# Varying a minibinder against a YgiT-type zinc finger protein

The surface covered by this 94-residue minibinder runs from a cysteine-bearing loop, along an extended stretch of backbone, to a partly hydrophobic helix and its neighbouring strands. It belongs to the target, a YgiT-type zinc finger domain-containing protein from Paenibacillaceae. Every structure and binding effect described here is computed rather than measured.

Target sequence: MTMVAEKIRCRCGTLMDTIEKDVSWIGSDGSRYVIRKVPMYSCSNHGCSEEYTSSNVQINVSILADEMRNGNLSKSTDYEERF

Starting binder: SPARTFRRLRRRYRDDPELARLARRLTRALRRTDSRRAVRDAADLVAGVLRAPGSDVVRVRGIALPFSRSPRMFRMFVRDLLANDIRFLRRAAQ

Structure prediction before any mutation:
């Protein structure tokens, strides 16, 4: 099931769009990790570049990162593999 | 330590009735869980948020995700964080 969209207003007052972005980091083991297609919010106002990641998504990213570090998932994994 | 982190959270928001209530519920849920991993994961997320006021990014376990400096959106994030941690800990207790 896709994420149920909560309407979130940017600080500029504009409703934010939902987007998907890849998130990458270097782990403590020196390896590069990527989670692809992470759902986020982005402001649609032309003069605003605000982005926002919900706490639910941040928890899910942490869960994926643990499984990737433990070897239970590839170091390049789609967010949708578990969520 | 997770207990120290959650005490800081409760102290920070003791004058906000909604957030104080959620923080107390989280404390009760922590006592009911046997999962040390679940407790640590919840504490790490709270600690990341407590370090982030005034930042465009929340960093947890080295992973940086976009965040808003707006006071309204910061409070909304904290409220949602506390509610998510309560649900997460309840699942771990089942």
């Amino acid at each position: 099931m896709t994420m149920v969209a909560e309407k979130i207003r940017c600080r500029c007052g504009t409703l934010m769009d939902t987007i998907e972005k890849d998130v990458s980091w270097i782990g403590s083991d020196g390896s590069r990790y990527v989670i692809r297609k992470v759902p986020m919010y982005s402001c649609s106002n032309h003069g605003c570049s605000e982005e926002y990641t919900s706490s639910n998504v941040q928890i899910n990213v942490s869960i994926l990162a643990d499984e990737m570090r433990n070897g239970n998932l590839s170091k390049s994994t789609d967010y949708e593999e578990r969520f | 330590s997770p207990a120290r982190t959650f005490r800081r959270l409760r102290r920070r928001y003791r004058d906000d009735p909604e957030l104080a209530r959620l923080a107390r519920r989280l404390t009760r849920a922590l006592r009911r869980t046997d999962s040390r991993r679940a407790v640590r994961d919840a504490a790490d997320l709270v600690a990341g948020v407590l370090r982030a006021p005034g930042s465009d990014v929340v960093r947890v376990r080295g992973i940086a995700l976009p965040f808003s400096r707006s006071p309204r959106m910061f409070r909304m994030f904290v409220r949602d964080l506390l509610a998510n941690d309560i649900r997460f800990l309840r699942r771990a207790a089942q």

Each mutant is compared with the parent, meaning the best design so far, and a mutation is carried forward only if it scores above that parent.

## D80N

What happens when an aspartate in the binder's fourth helix becomes asparagine?

Result: D80N scores below the parent. D80 hydrogen-bonds to target S55 through backbone and lies near the negatively charged target E6. Removing its charge might be expected to ease repulsion, yet the mutant cannot be placed reliably on the target, leaving the loss unexplained.

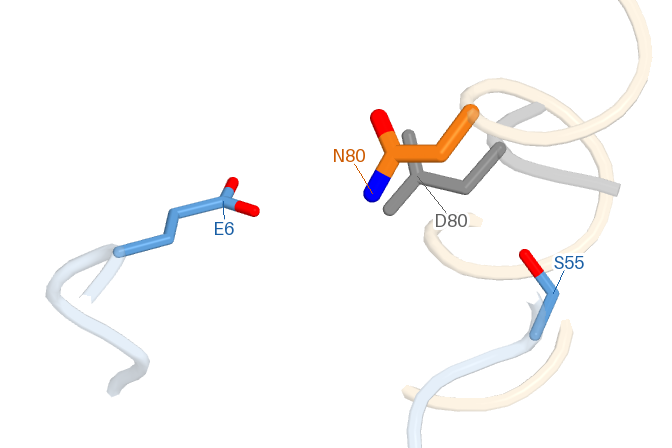
D80N is overlaid on the parent's pose, with the old side chain in gray, the new one in orange and target E6 and S55 in blue. Dashes in these pictures mark polar contacts in a single prediction; the description keeps to bonds found in a majority of the models.

## V58L

How does leucine compare with valine in the binder's first strand?

Result: The modelled interface improves greatly, and the V58L mutant becomes the parent. Both side chains rest against target Q58, and binder P66 gains contact with target Y52. Leucine reaches one carbon farther, so it may fill the space beside Q58 more snugly.

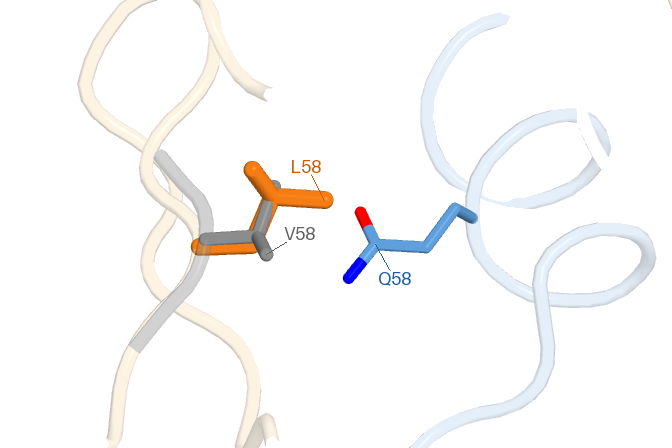
V58L is shown beside target Q58.

## L65R

What does arginine do in place of leucine in the binder's second strand?

Result: L65R is predicted to diminish binding sharply. L65 nestles among target V23, T53, Q58 and V61, whereas the mutant has no dependable bound arrangement. A long, charged side chain probably suits this largely nonpolar pocket poorly.

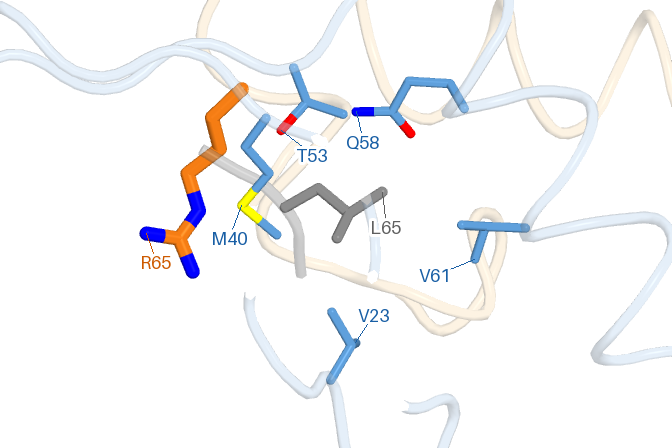
L65R is overlaid on the parent's pose among target V23, M40, T53, Q58 and V61.

## L65S

How does serine fare at the same position?

Result: L65S scores far below the parent. Again, it is uncertain how the mutant sits on the target. Small, polar serine would presumably leave empty much of the space that leucine fills between target V23 and V61.

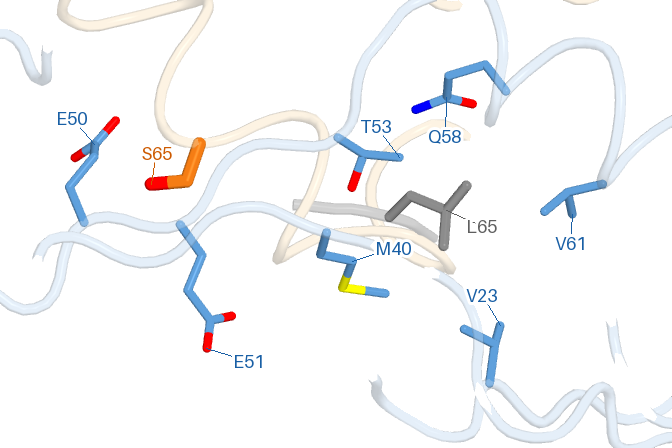
L65S is superimposed on the parent's pose with target V23, M40, E50, E51, T53, Q58 and V61.

## L65M

What if binder L65 becomes methionine?

Result: The modelled interface deteriorates with L65M. Methionine keeps leucine's partners and also reaches target M40. Elsewhere, binder M73 gains target M16, while binder P66 and F88 lose target Y52 and I63, respectively. The flexible chain may fit the pocket less exactly, despite its extra reach.

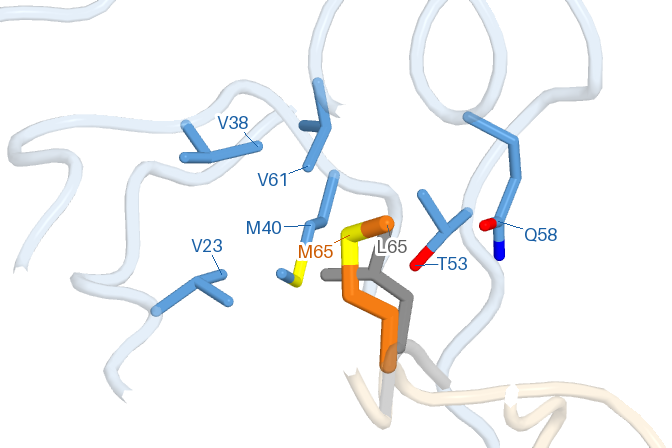
L65M appears among target V23, V38, M40, T53, Q58 and V61.

## D80S

What follows from shortening binder D80 to serine?

Result: D80S is predicted to diminish binding greatly. In this parent the aspartate only grazes target S55, and the mutant yields no trustworthy placement. So light a contact does not explain the drop, although the losses with both asparagine and serine suggest that the carboxylate matters.

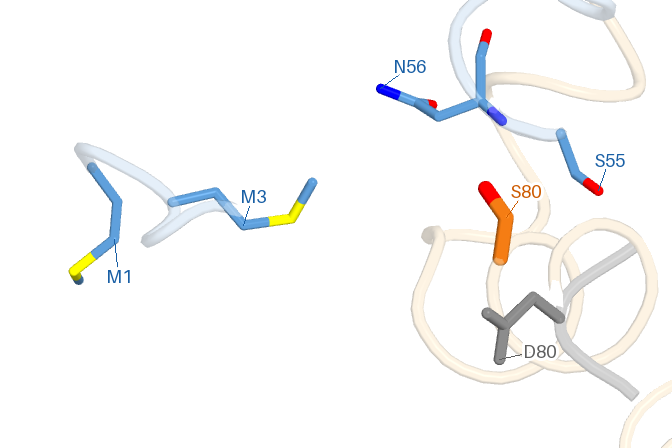
D80S is shown with target M1, M3, S55 and N56.

## F88L

How does leucine compare with an aromatic ring late in the binder's fourth helix?

Result: F88L scores level with the parent, so F88 stays. Phenylalanine leans on target I63, while leucine meets target I59 instead, and binder P66 loses target Y52. One hydrophobic contact along the target helix seems to substitute for another.

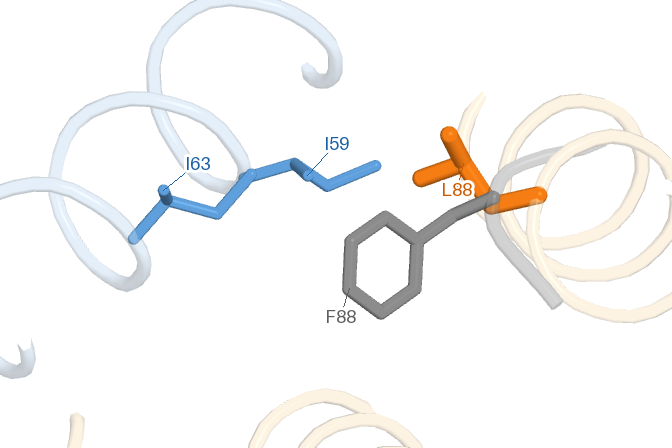
F88L appears beside target I59 and I63.

## D85L

What happens when leucine replaces the aspartate at position 85 of that binder helix?

Result: D85L is predicted to boost binding and joins V58L in the parent. Aspartate hardly reaches target I59, but leucine settles against it, plausibly giving that nonpolar side chain a better partner. Binder R37 also gains a salt bridge to target E67, binder M73 shifts from target C10 to I8, and binder P66 loses target Y52.

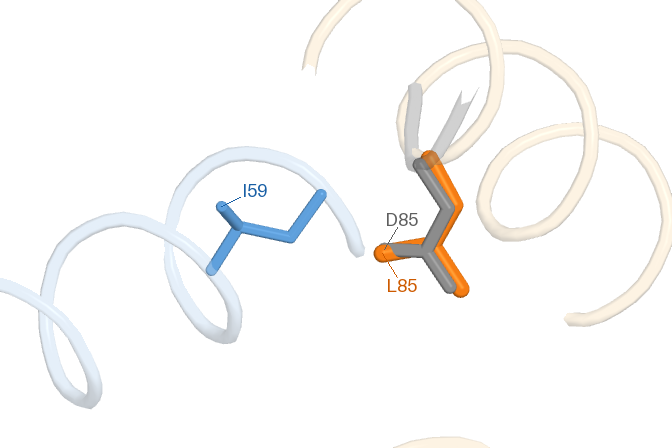
D85L is shown next to target I59.

## L65I

How does leucine's isomer perform at binder position 65?

Result: L65I scores below the parent. Isoleucine touches the same target residues, V23, T53, Q58 and V61, while binder M73 moves from target I8 to C10. These contacts offer no clear cause, but branching closer to the backbone may match the pocket's shape less well.

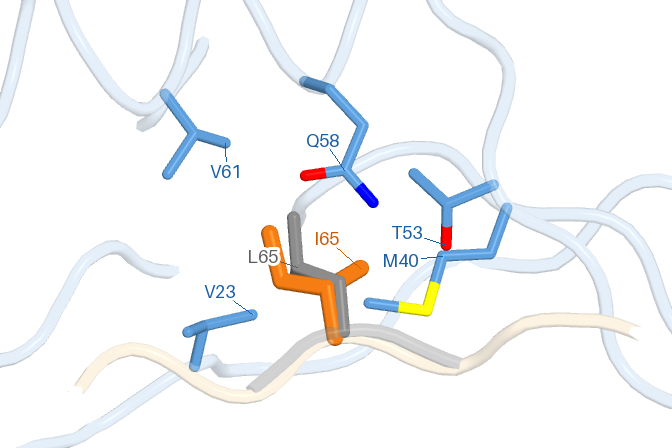
L65I appears among target V23, M40, T53, Q58 and V61.

## F88L alongside L85

What does F88L do now that the binder carries leucine a helical turn away?

Result: Predicted binding is essentially unchanged, and F88L is not kept. The contact again moves from target I63 to I59, and binder R37 loses its salt bridge to target E67. Either hydrophobic side chain appears adequate in both backgrounds.

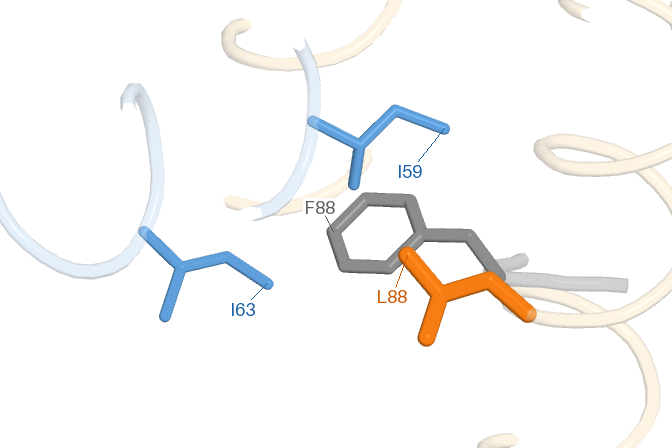
F88L is drawn with target I59 and I63.

## L58A

What is the effect of trimming binder L58 to alanine?

Result: With L58A, the modelled interface deteriorates severely. Leucine lies against target Q58, while the alanine mutant has no reliable bound position. Leucine ranks well above both valine and alanine, suggesting that this position needs enough reach to cover the glutamine.

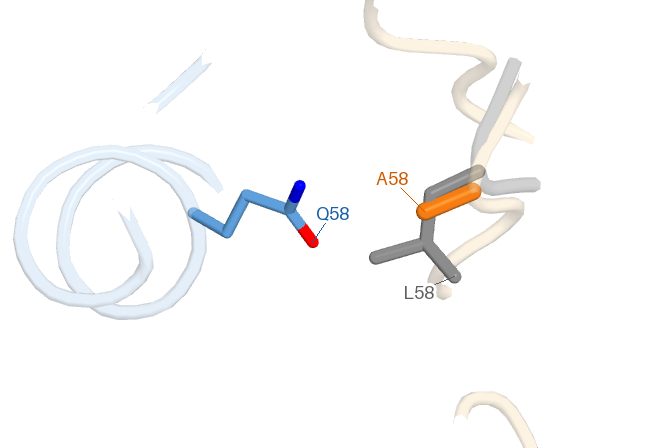
L58A is shown beside target Q58.

## R61H

How does histidine fare in place of arginine in the loop between the binder's strands?

Result: R61H scores about the same as the parent. The salt bridge to target D66 gives way to a glancing contact with target W25. Binder D80 gains a backbone hydrogen bond to target S55, binder F88 reaches target I59, and binder M73 trades target I8 for C10. The bridge is either dispensable or offset by these shifts.

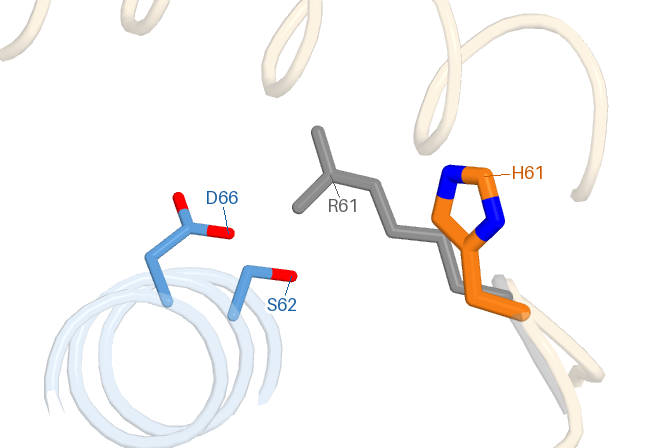
R61H appears with target S62 and D66.

## R72V

What happens when valine replaces an arginine early in the binder's fourth helix?

Result: R72V makes no appreciable difference to predicted binding. Arginine hydrogen-bonds to the backbone of target R9 and C10, whereas valine makes no lasting target contact. Those bonds may be worth little because water can satisfy the same groups.

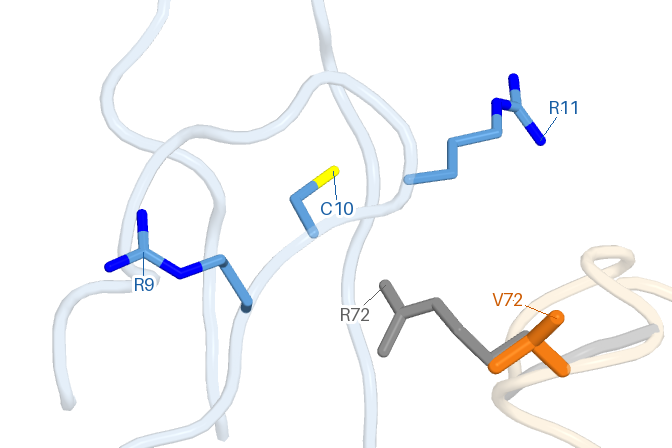
R72V is shown near target R9, C10 and R11.

## R69T

What does threonine do in the loop after the binder's second strand?

Result: R69T scores on a par with the parent. Arginine only brushes target E50, while threonine hydrogen-bonds to target R11. Binder F88 gains target I59, binder M73 swaps target I8 for C10, and binder R37 loses its bridge to target E67. The new hydrogen bond comes with no net advantage.

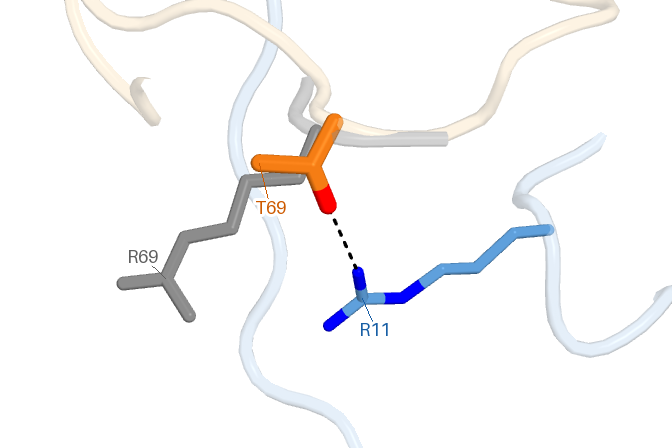
R69T is drawn beside target R11.

## M76E

How does glutamate compare with methionine at position 76 of the binder's fourth helix?

Result: Predicted binding holds steady with M76E. Methionine lies against target I8 and Y52, while glutamate finds no consistent partner. Binder M73 moves from target I8 to C10, and binder F88 picks up target I59. The packing of M76 appears dispensable.

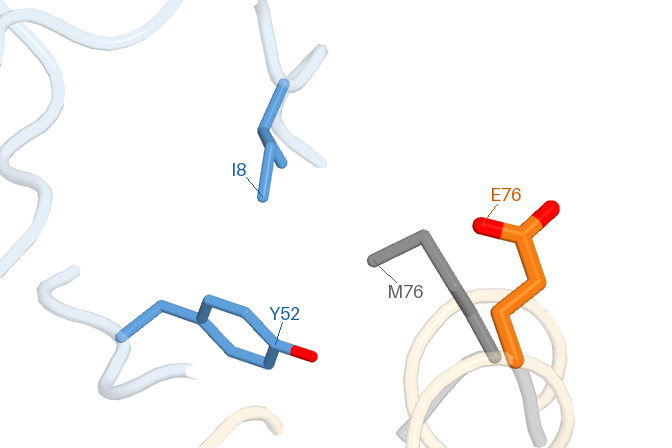
M76E appears with target I8 and Y52.

## R4A

What follows from replacing an arginine with alanine in the binder's first helix?

Result: R4A leaves the modelled interface much as it is. Neither side chain keeps contact with the target, which probably explains why losing the charge matters so little.

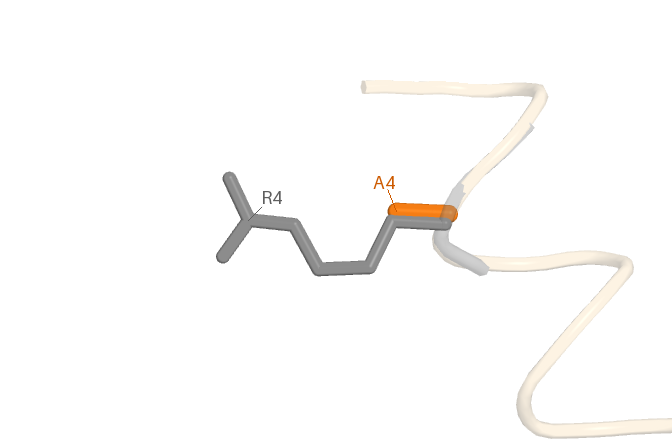
R4A is shown with no target residue near enough to draw.

## L45F

What happens when phenylalanine replaces leucine in the binder's third helix?

Result: L45F is predicted to diminish binding. The ring keeps leucine's contacts with target Q58 and I59 and adds S62, but binder L85 loses target I59. Binder R37 switches its salt bridge from target E67 to D66, and binder M73 moves from target I8 to C10. The bulkier ring may crowd the packing around I59.

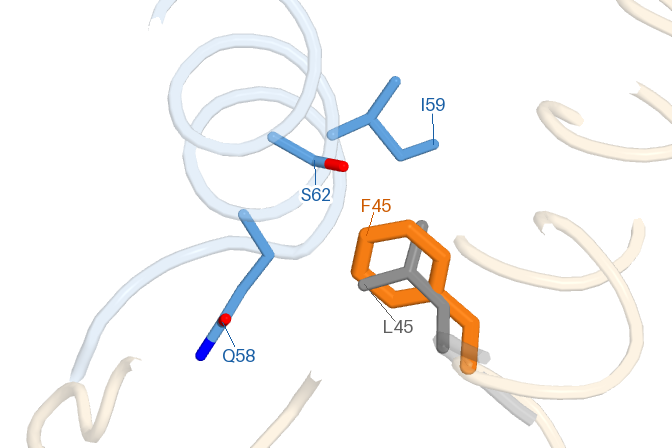
L45F is drawn with target Q58, I59 and S62.

## F67I

How does isoleucine fare in place of phenylalanine just past the binder's second strand?

Result: The modelled interface improves, and F67I is carried forward. Phenylalanine skims target E51 and Y52, and isoleucine adds equally light contacts with target T53 and Q58. Binder D80 gains a backbone hydrogen bond to target S55, binder F88 reaches target I59, and binder M73 exchanges target I8 for C10. The smaller side chain may help the binder settle, but the same shifts accompany the neutral R61H, so the cause is uncertain.

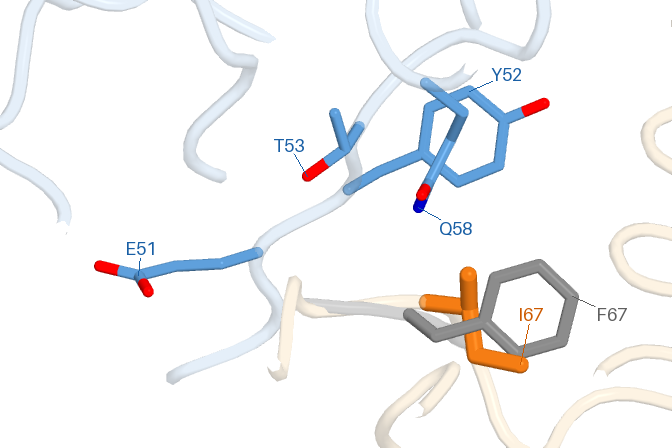
F67I appears with target E51, Y52, T53 and Q58.

## V58L, F67I and D85L together

The best design carries these three mutations and scores far above the starting binder, with a confidently predicted interface.

Final binder: SPARTFRRLRRRYRDDPELARLARRLTRALRRTDSRRAVRDAADLVAGVLRAPGSDVLRVRGIALPISRSPRMFRMFVRDLLANLIRFLRRAAQ

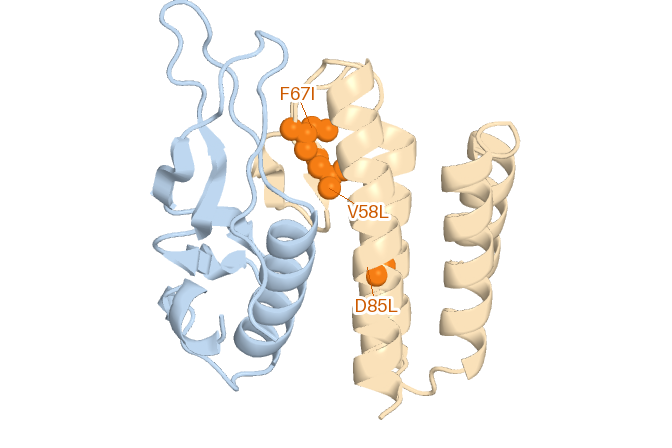
The whole final complex shows the target in pale blue, the binder in pale orange and the side chains changed by V58L, F67I and D85L as orange spheres.

## What this target wants from a binder

The predictions favor well-fitted aliphatic side chains along the target helix and its neighbouring strands. Leucine is the best residue tried at binder position 65, in the pocket of target V23, T53, Q58 and V61. It is also preferred at binder position 58 against target Q58, at 85 against target I59, and at 45 against both. On the binder, position 67 does better with isoleucine than phenylalanine, 88 accepts phenylalanine or leucine, and 80 favors aspartate for reasons the contacts leave open.

Around these positions, binder P66 pairs its backbone with target T53, binder I63 covers target W25 and V61, binder F77 lies across target Y52, S54, S55 and Q58, and binder N84 hydrogen-bonds to target S55. No mutant tests their importance. The single mutations at binder positions 4, 61, 69, 72 and 76 change little, suggesting room for variation there.

The predictions disfavor a charged or small polar residue at binder position 65, a short side chain at 58, an aromatic ring at 45 and loss of the carboxylate at 80. Even methionine and isoleucine fall short at 65, so shape appears to matter there as well as hydrophobicity.